Interviewer: What chemical problem does this site on the phage protein pose?

Designer: It mixes exposed hydrophobic side chains with lysine, arginine and acidic residues, so a binder must cover greasy surface while accommodating charge. The structures and binding effects here are plausible, but computed rather than measured.

Interviewer: The target is MESIDQLYSVFQELVAMSSGVDTVILADQGLDAPTGLYATYKPIPIRAYGWSQRQRELIVATEEADLALGQWQDLRETVSTSVEFMVSVDTFNEGADTAIMRLHNANFRQPVSEFLYRNQIAWRHVSACRNLTEIIQADIQPRWQADIYLFIEHTISYELLRAAGFHVQLN

The starting binder is HEDDDEDEENEELLDELKDIYAKLELMLDKLAIRIFKAFAEGDEEKYEKLKKKFQKVQARLDAVEEAIEALRQ

In silico complex, binder last:
């Protein structure tokens, strides 16, 4: 649960840095629209390459009972999953067109590239910018849209107890 | 030429399509949250089911968008 909130925050900050928009909110069904320039984002894990990498390592036993057995270090299995995300971004109101266009090549700007590196994000590409103002808005409200495609390495670690001839799987 | 009558019918259809578009967007927004939660919880079965539903709704949204663009040309 904490990891999902962290990922939402990571995506929010990435969209803000990439678009230059200060007000970035999750696309949601019920919130009042901000005034002025704002963006919405909707991150979707569109492909998970499940158990593409498995690594096992010996670790110091983490449970008192295992330490008392004293035979073998615990085995930790790390499963790394490369997850492809599509982050759908909409920008609204004055400046929306400039903001959505800034997403293109945003990864070449040092603050963005540094953020991507710190968060283990691989930037793939951004879709063509679409002007939704004329397509779907009844009133004239500037609205532009693009999708950011990226990979995030998602790592799951759990311990495998190996002591004394039995195996216990831990999440 | 029947262009004027067709334009009035197209505007009414356009309004209906925009309504449908908004409803499908809301469905996608809700599904996206549920998919992300299922993924984060490691619930692969629920994640796959929700992803399939999302793809179906997305395809409908794409079709509605194409129809809107066609009416405006």
């Amino acid at each position: 649960m904490e990891s999902i909130d962290q990922l939402y925050s990571v995506f929010q900050e990435l969209v803000a840095m990439s678009s230059g928009v200060d007000t970035v909110i999750l696309a949601d069904q019920g919130l009042d629209a901000p005034t002025g320039l704002y963006a919405t984002y909707k991150p979707i894990p569109i492909r998970a390459y499940g158990w593409s990498q498995r690594q096992r390592e010996l670790i110091v036993a983490t449970e008192e009972a295992d330490l008392a057995l004293g035979q073998w270090q615990d085995l930790r299995e790390t499963v790394s999953t490369s997850v492809e995300f599509m982050v759908s971004v909409d920008t609204f109101n004055e400046g929306a067109d400039t903001a959505i266009m800034r997403l293109h090549n945003a990864n070449f700007r040092q603050p963005v590239s540094e953020f991507l590196y710190r968060n283990q994000i691989a930037w793939r590409h951004v879709s063509a910018c679409r002007n939704l103002t004329e397509i779907i808005q009844a009133d004239i409200q500037p609205r532009w849209q693009a999708d950011i495609y990226l990979f995030i390495e998602h790592t799951i670690s759990y311990e495998l107890l190996r002591a004394a001839g039995f195996h216990v799987q831990l999440n | 030429h029947e262009d004027d009558d067709e334009d009035e019918e197209n505007e009414e259809l356009l309004d209906e399509l925009k309504d449908i578009y908004a409803k499908l967007e809301l469905m996608l927004d809700k599904l996206a949250i549920r998919i992300f939660k299922a993924f984060a919880e490691g619930d692969e079965e629920k994640y796959e089911k929700l992803k399939k539903k999302f793809q179906k709704v997305q395809a409908r949204l794409d079709a509605v968008e194409e129809a809107i663009e066609a009416l405006r040309q």

What about editing the binder's isoleucine 35 to tyrosine, phenylalanine 39 to glutamate and glutamate 65 to aspartate?

Designer: Ile35 and Phe39 rest on target Pro45, Phe39 also on Val83, and Glu65 pairs with target Arg130. The mutant scores far below the start, with no reliable placement. Charge probably suits the Pro45 patch poorly.

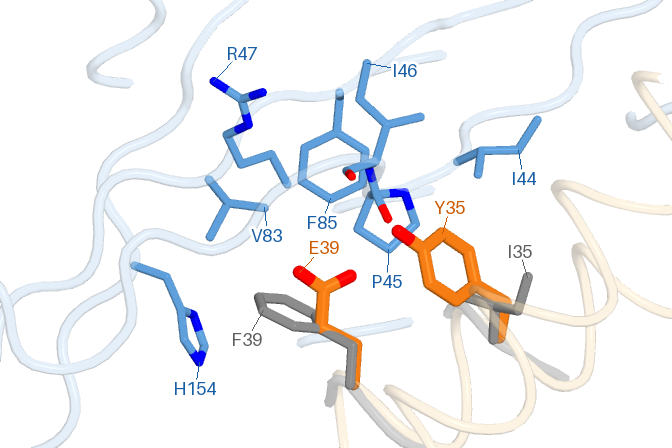
Phenylalanine 39 to glutamate and isoleucine 35 to tyrosine, overlaid near target Pro45 and Val83, with old side chains gray, new orange and target blue. Throughout, dashed lines are the polar contacts of just the one model drawn; the text goes by what most predictions agree on, which may be fewer bonds.

Interviewer: Glutamate 25 to lysine, with glutamate 41 to arginine?

Designer: Glu25 forms a salt bridge with target Arg143; Glu41 has no steady partner. The edits are expected to reduce affinity sharply, and the pose becomes uncertain. Lysine may repel Arg143.

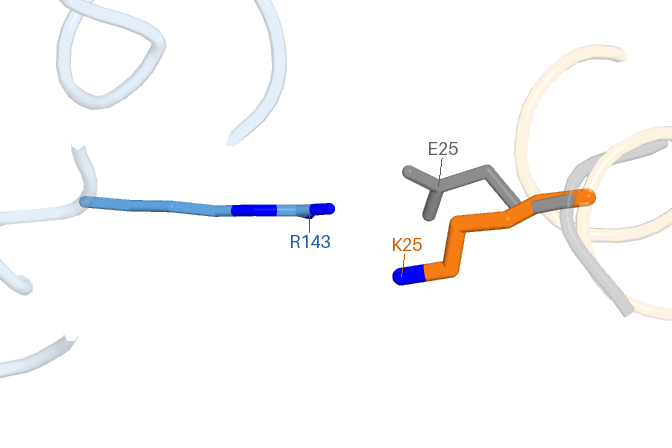
Glutamate 25 to lysine, overlaid near target Arg143.

Interviewer: Leucine 26 to asparagine, lysine 37 to arginine and glutamate 65 to leucine?

Designer: Leu26 lacks steady contact, Lys37 grazes target Ile4, and Glu65 has its salt bridge. This mutant scores above the start and becomes the working design. Leu65 meets target Ile135 while the others gain nothing, suggesting that hydrophobic contact can replace the ion pair.

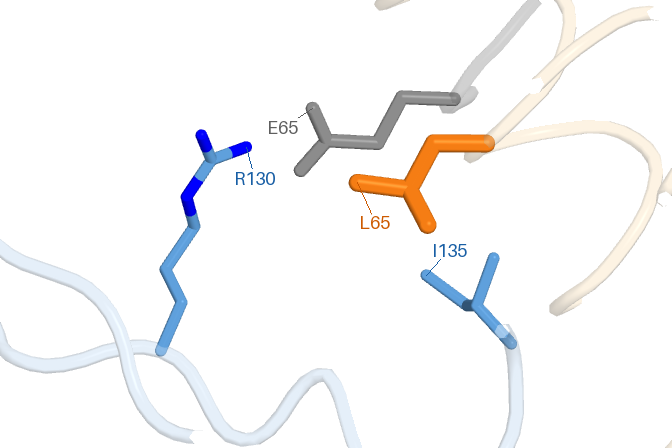
Glutamate 65 to leucine, beside target Arg130 and Ile135.

Interviewer: Phenylalanine 36 to leucine, and arginine 72 to histidine?

Designer: Phe36 sits among target Ile4, Leu7, Tyr8, Phe11, Pro43, Pro45 and Phe85; Arg72 hydrogen-bonds to the target's Glu134 backbone. We expect a much weaker binder, without a dependable pose. Both replacements may lack reach.

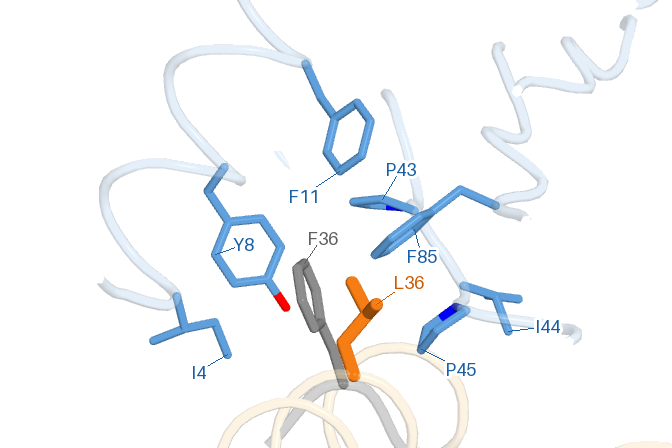
Phenylalanine 36 to leucine, overlaid near target Ile4, Tyr8 and Phe85.

Interviewer: Alanine 22 to valine, leucine 28 to arginine and glutamate 44 to glycine?

Designer: Only Leu28 touches the target, brushing Lys42. The mutant scores far below the working design and has no clear placement. The contacts explain little, though arginine could repel Lys42 and glycine could loosen the second helix.

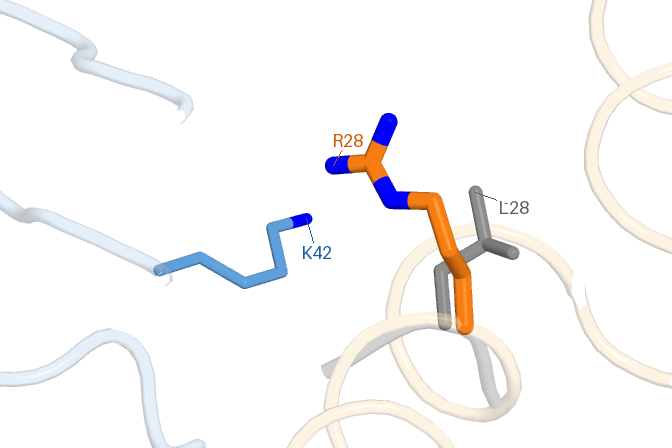
Leucine 28 to arginine, overlaid near target Lys42.

Interviewer: Glutamate 2 to glycine, and phenylalanine 36 to methionine?

Designer: Glu2 has no steady contact; Phe36 fills that hydrophobic pocket. The pair is expected to enhance affinity and is carried forward. Met36 keeps the pocket contacts except Phe11, perhaps because its unbranched chain adapts well. Elsewhere, Lys51 gains target Ile46, Leu65 gains target Arg130 and Leu132, and Arg72 releases target Glu134.

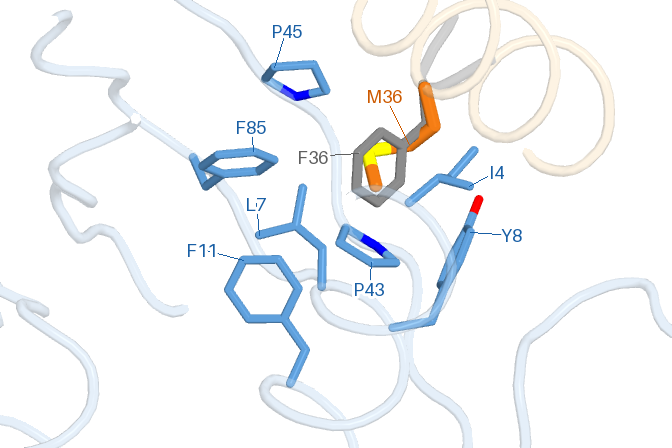
Phenylalanine 36 to methionine, among target Leu7, Tyr8, Phe11 and Phe85.

Interviewer: Glutamate 25 to aspartate, alanine 32 to serine and leucine 65 to tyrosine?

Designer: On the target, Glu25 pairs with Arg143 near Asp90, Ala32 touches Lys42 and Ile44, and Leu65 touches Arg130 and Leu132. The mutant is expected to be a stronger binder and becomes the working design. Asp25 adds a salt bridge to Lys42, Ser32 hydrogen-bonds to the Pro43 backbone, and Tyr65 also reaches Ile135. Any of these could contribute.

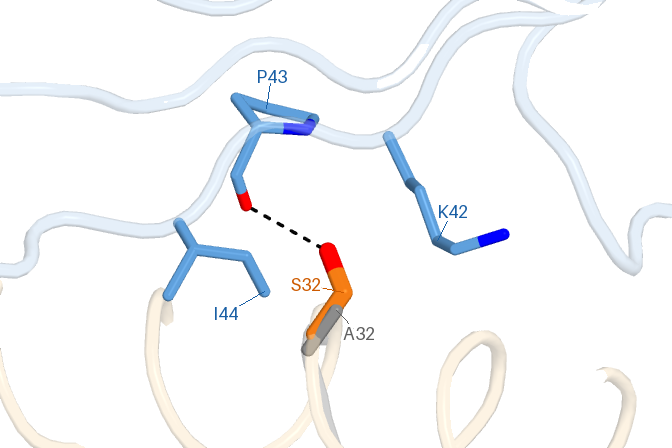
Alanine 32 to serine, beside target Lys42, Pro43 and Ile44.

Interviewer: Lysine 46 to arginine, and tyrosine 65 to phenylalanine?

Designer: Lys46 has no steady partner; Tyr65 covers target Arg130, Leu132 and Ile135. The mutant scores about level, so the working design stays. Phe65 keeps those contacts, suggesting the hydroxyl matters little.

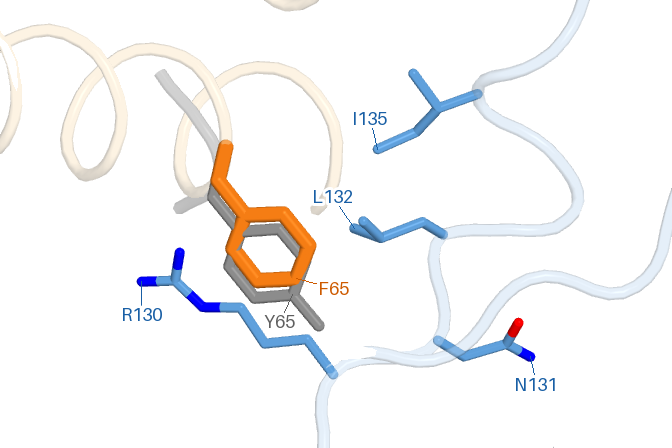
Tyrosine 65 to phenylalanine, against target Arg130, Leu132 and Ile135.

Interviewer: Phenylalanine 54 to leucine, tyrosine 65 to aspartate and isoleucine 68 to lysine?

Designer: Phe54 touches target Ile44 and Met86, while Tyr65 and Ile68 share target Ile135. These edits are expected to reduce affinity greatly. Leu54 loses Met86, Lys68 merely skims target Glu134, and Asp65 pairs with Arg130. That salt bridge apparently cannot repay the lost packing.

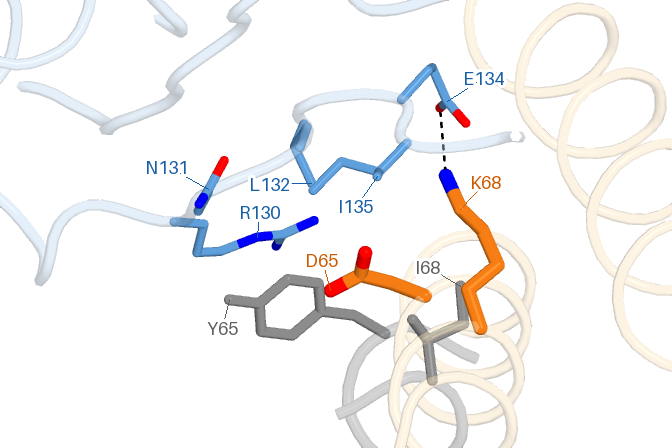
Tyrosine 65 to aspartate and isoleucine 68 to lysine, near target Arg130, Glu134 and Ile135.

Interviewer: Aspartate 29 to leucine, phenylalanine 39 to asparagine and tyrosine 65 to methionine?

Designer: Asp29 pairs with target Lys42 beside Ala27 and Asp28; the rings cover their hydrophobic patches. The mutant scores far below the working design, its pose unresolved. Removing a salt bridge and both rings probably costs too much.

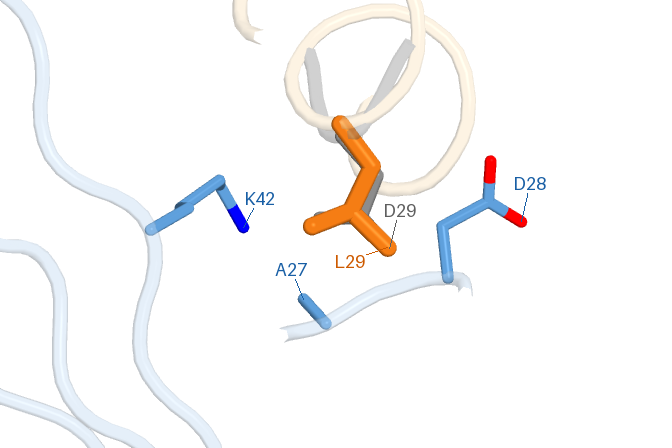
Aspartate 29 to leucine, overlaid near target Ala27, Asp28 and Lys42.

Interviewer: Serine 32 to methionine, phenylalanine 54 to tyrosine and aspartate 62 to leucine?

Designer: Ser32 bonds to target Pro43, Phe54 lies on target Ile44 and Met86, and Asp62 pairs with target Arg130. A far weaker binder is expected, with no trustworthy pose. Crowding at 32 or lost polar contacts could be responsible.

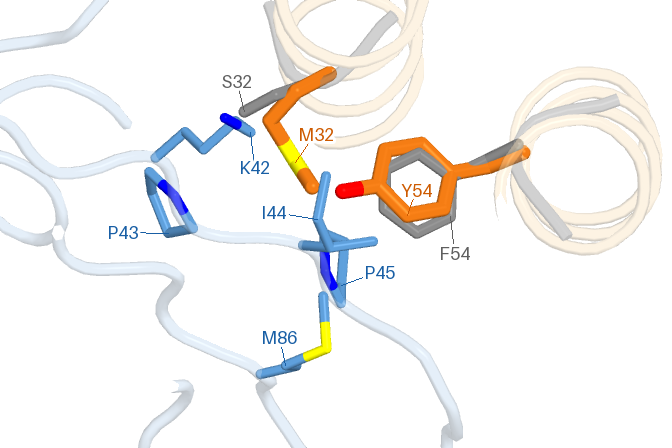
Serine 32 to methionine and phenylalanine 54 to tyrosine, overlaid near target Ile44 and Met86.

Interviewer: Tyrosine 21 to phenylalanine, leucine 28 to valine and phenylalanine 39 to glutamine?

Designer: Tyr21 contacts target Leu132, Ile135 and Ile136, Leu28 brushes target Lys42, and Phe39 covers target Pro45 and Val83. The mutant scores far below the working design and docks uncertainly. Polar glutamine is my main suspect.

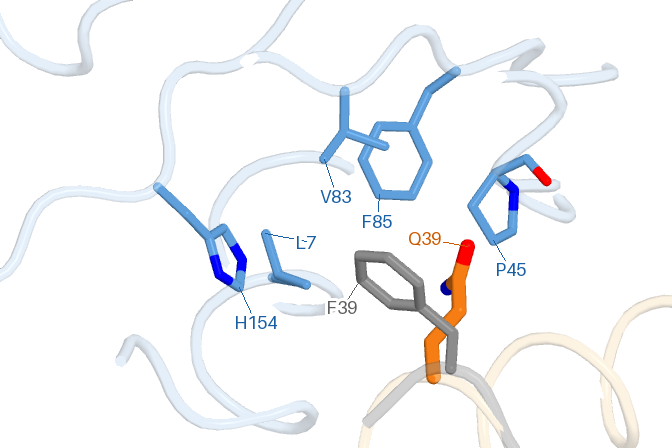
Phenylalanine 39 to glutamine, overlaid near target Pro45 and Val83.

Interviewer: Methionine 36 to asparagine, phenylalanine 39 to leucine and tyrosine 65 to leucine?

Designer: Met36 occupies the pocket, Phe39 adjoins it, and Tyr65 covers the target's Leu132 patch. The edits are expected to reduce affinity steeply, leaving placement doubtful. Leu65 served earlier, so a polar pocket residue or the missing ring at 39 seems likelier to blame.

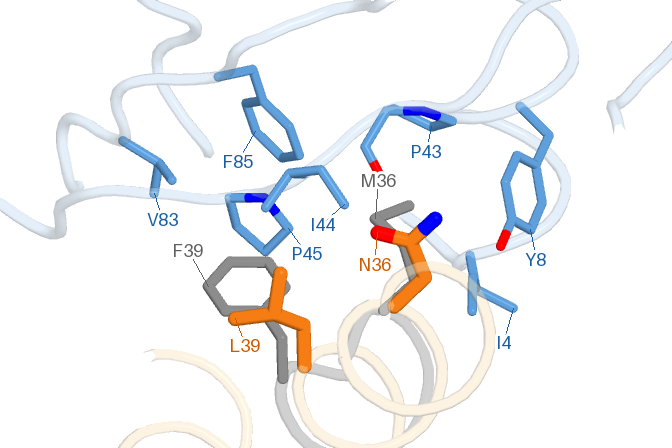
Methionine 36 to asparagine and phenylalanine 39 to leucine, overlaid near target Pro45 and Phe85.

Interviewer: Tyrosine 21 to tryptophan, serine 32 to isoleucine and lysine 51 to arginine?

Designer: Tyr21 lies against target Ile136 and its neighbors; Ser32 and Lys51 bond to the target backbone at Pro43 and Ile46. This is expected to be a much weaker binder, lacking a settled pose. Each replacement is bulkier, so crowding is plausible.

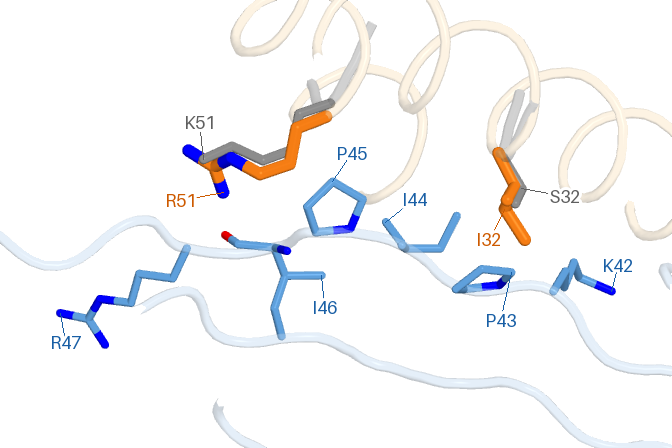
Serine 32 to isoleucine and lysine 51 to arginine, overlaid near target Pro43 and Ile46.

Interviewer: Phenylalanine 39 to histidine, and tyrosine 65 to methionine?

Designer: Phe39 rests on target Pro45 and Val83, Tyr65 on target Arg130, Leu132 and Ile135. The mutant scores far below the working design, with no credible placement. Histidine may be too polar, though methionine's effect cannot be separated.

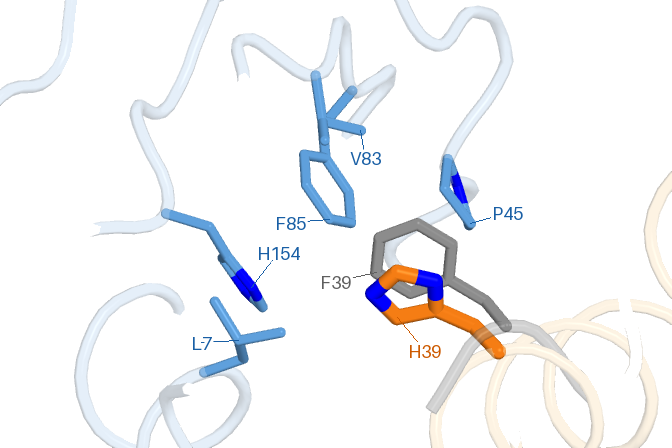
Phenylalanine 39 to histidine, overlaid near target Pro45 and Val83.

Interviewer: Which design comes out best?

Designer: The one that introduces Asp25, Ser32 and Tyr65, retaining Gly2, Asn26, Met36 and Arg37. It scores far above the start, with a confidently predicted interface: HGDDDEDEENEELLDELKDIYAKLDNMLDKLSIRIMRAFAEGDEEKYEKLKKKFQKVQARLDAVYEAIEALRQ

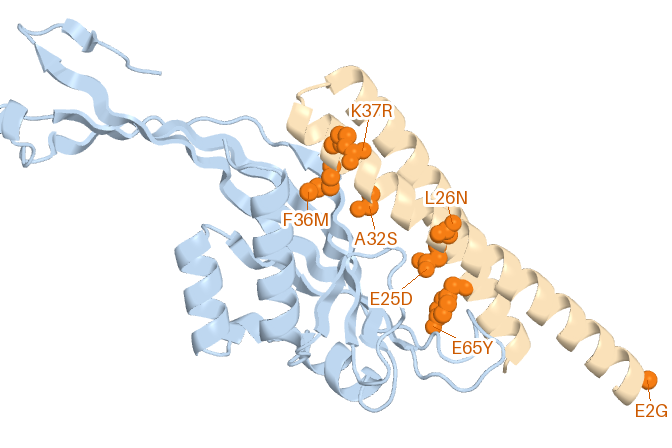
The final complex, target pale blue and binder pale orange, with side chains differing from the start as orange spheres.

Interviewer: What does this target want from a binder?

Designer: The predictions favor hydrophobic cover: Met36 in the pocket, Phe39 over target Pro45 and Val83, Phe54 on target Ile44 and Met86, and Tyr21, Ile68 and an aromatic residue at 65 around target Ile135. They favor acids at binder positions 25, 29 and 62 facing the target's positive charges, and a small residue, such as serine, at 32.

They disfavor bulk at 32, positive charge at 25, leucine or asparagine at 36, and every replacement tried for Phe39. Since the edits come in groups, each individual preference remains an inference.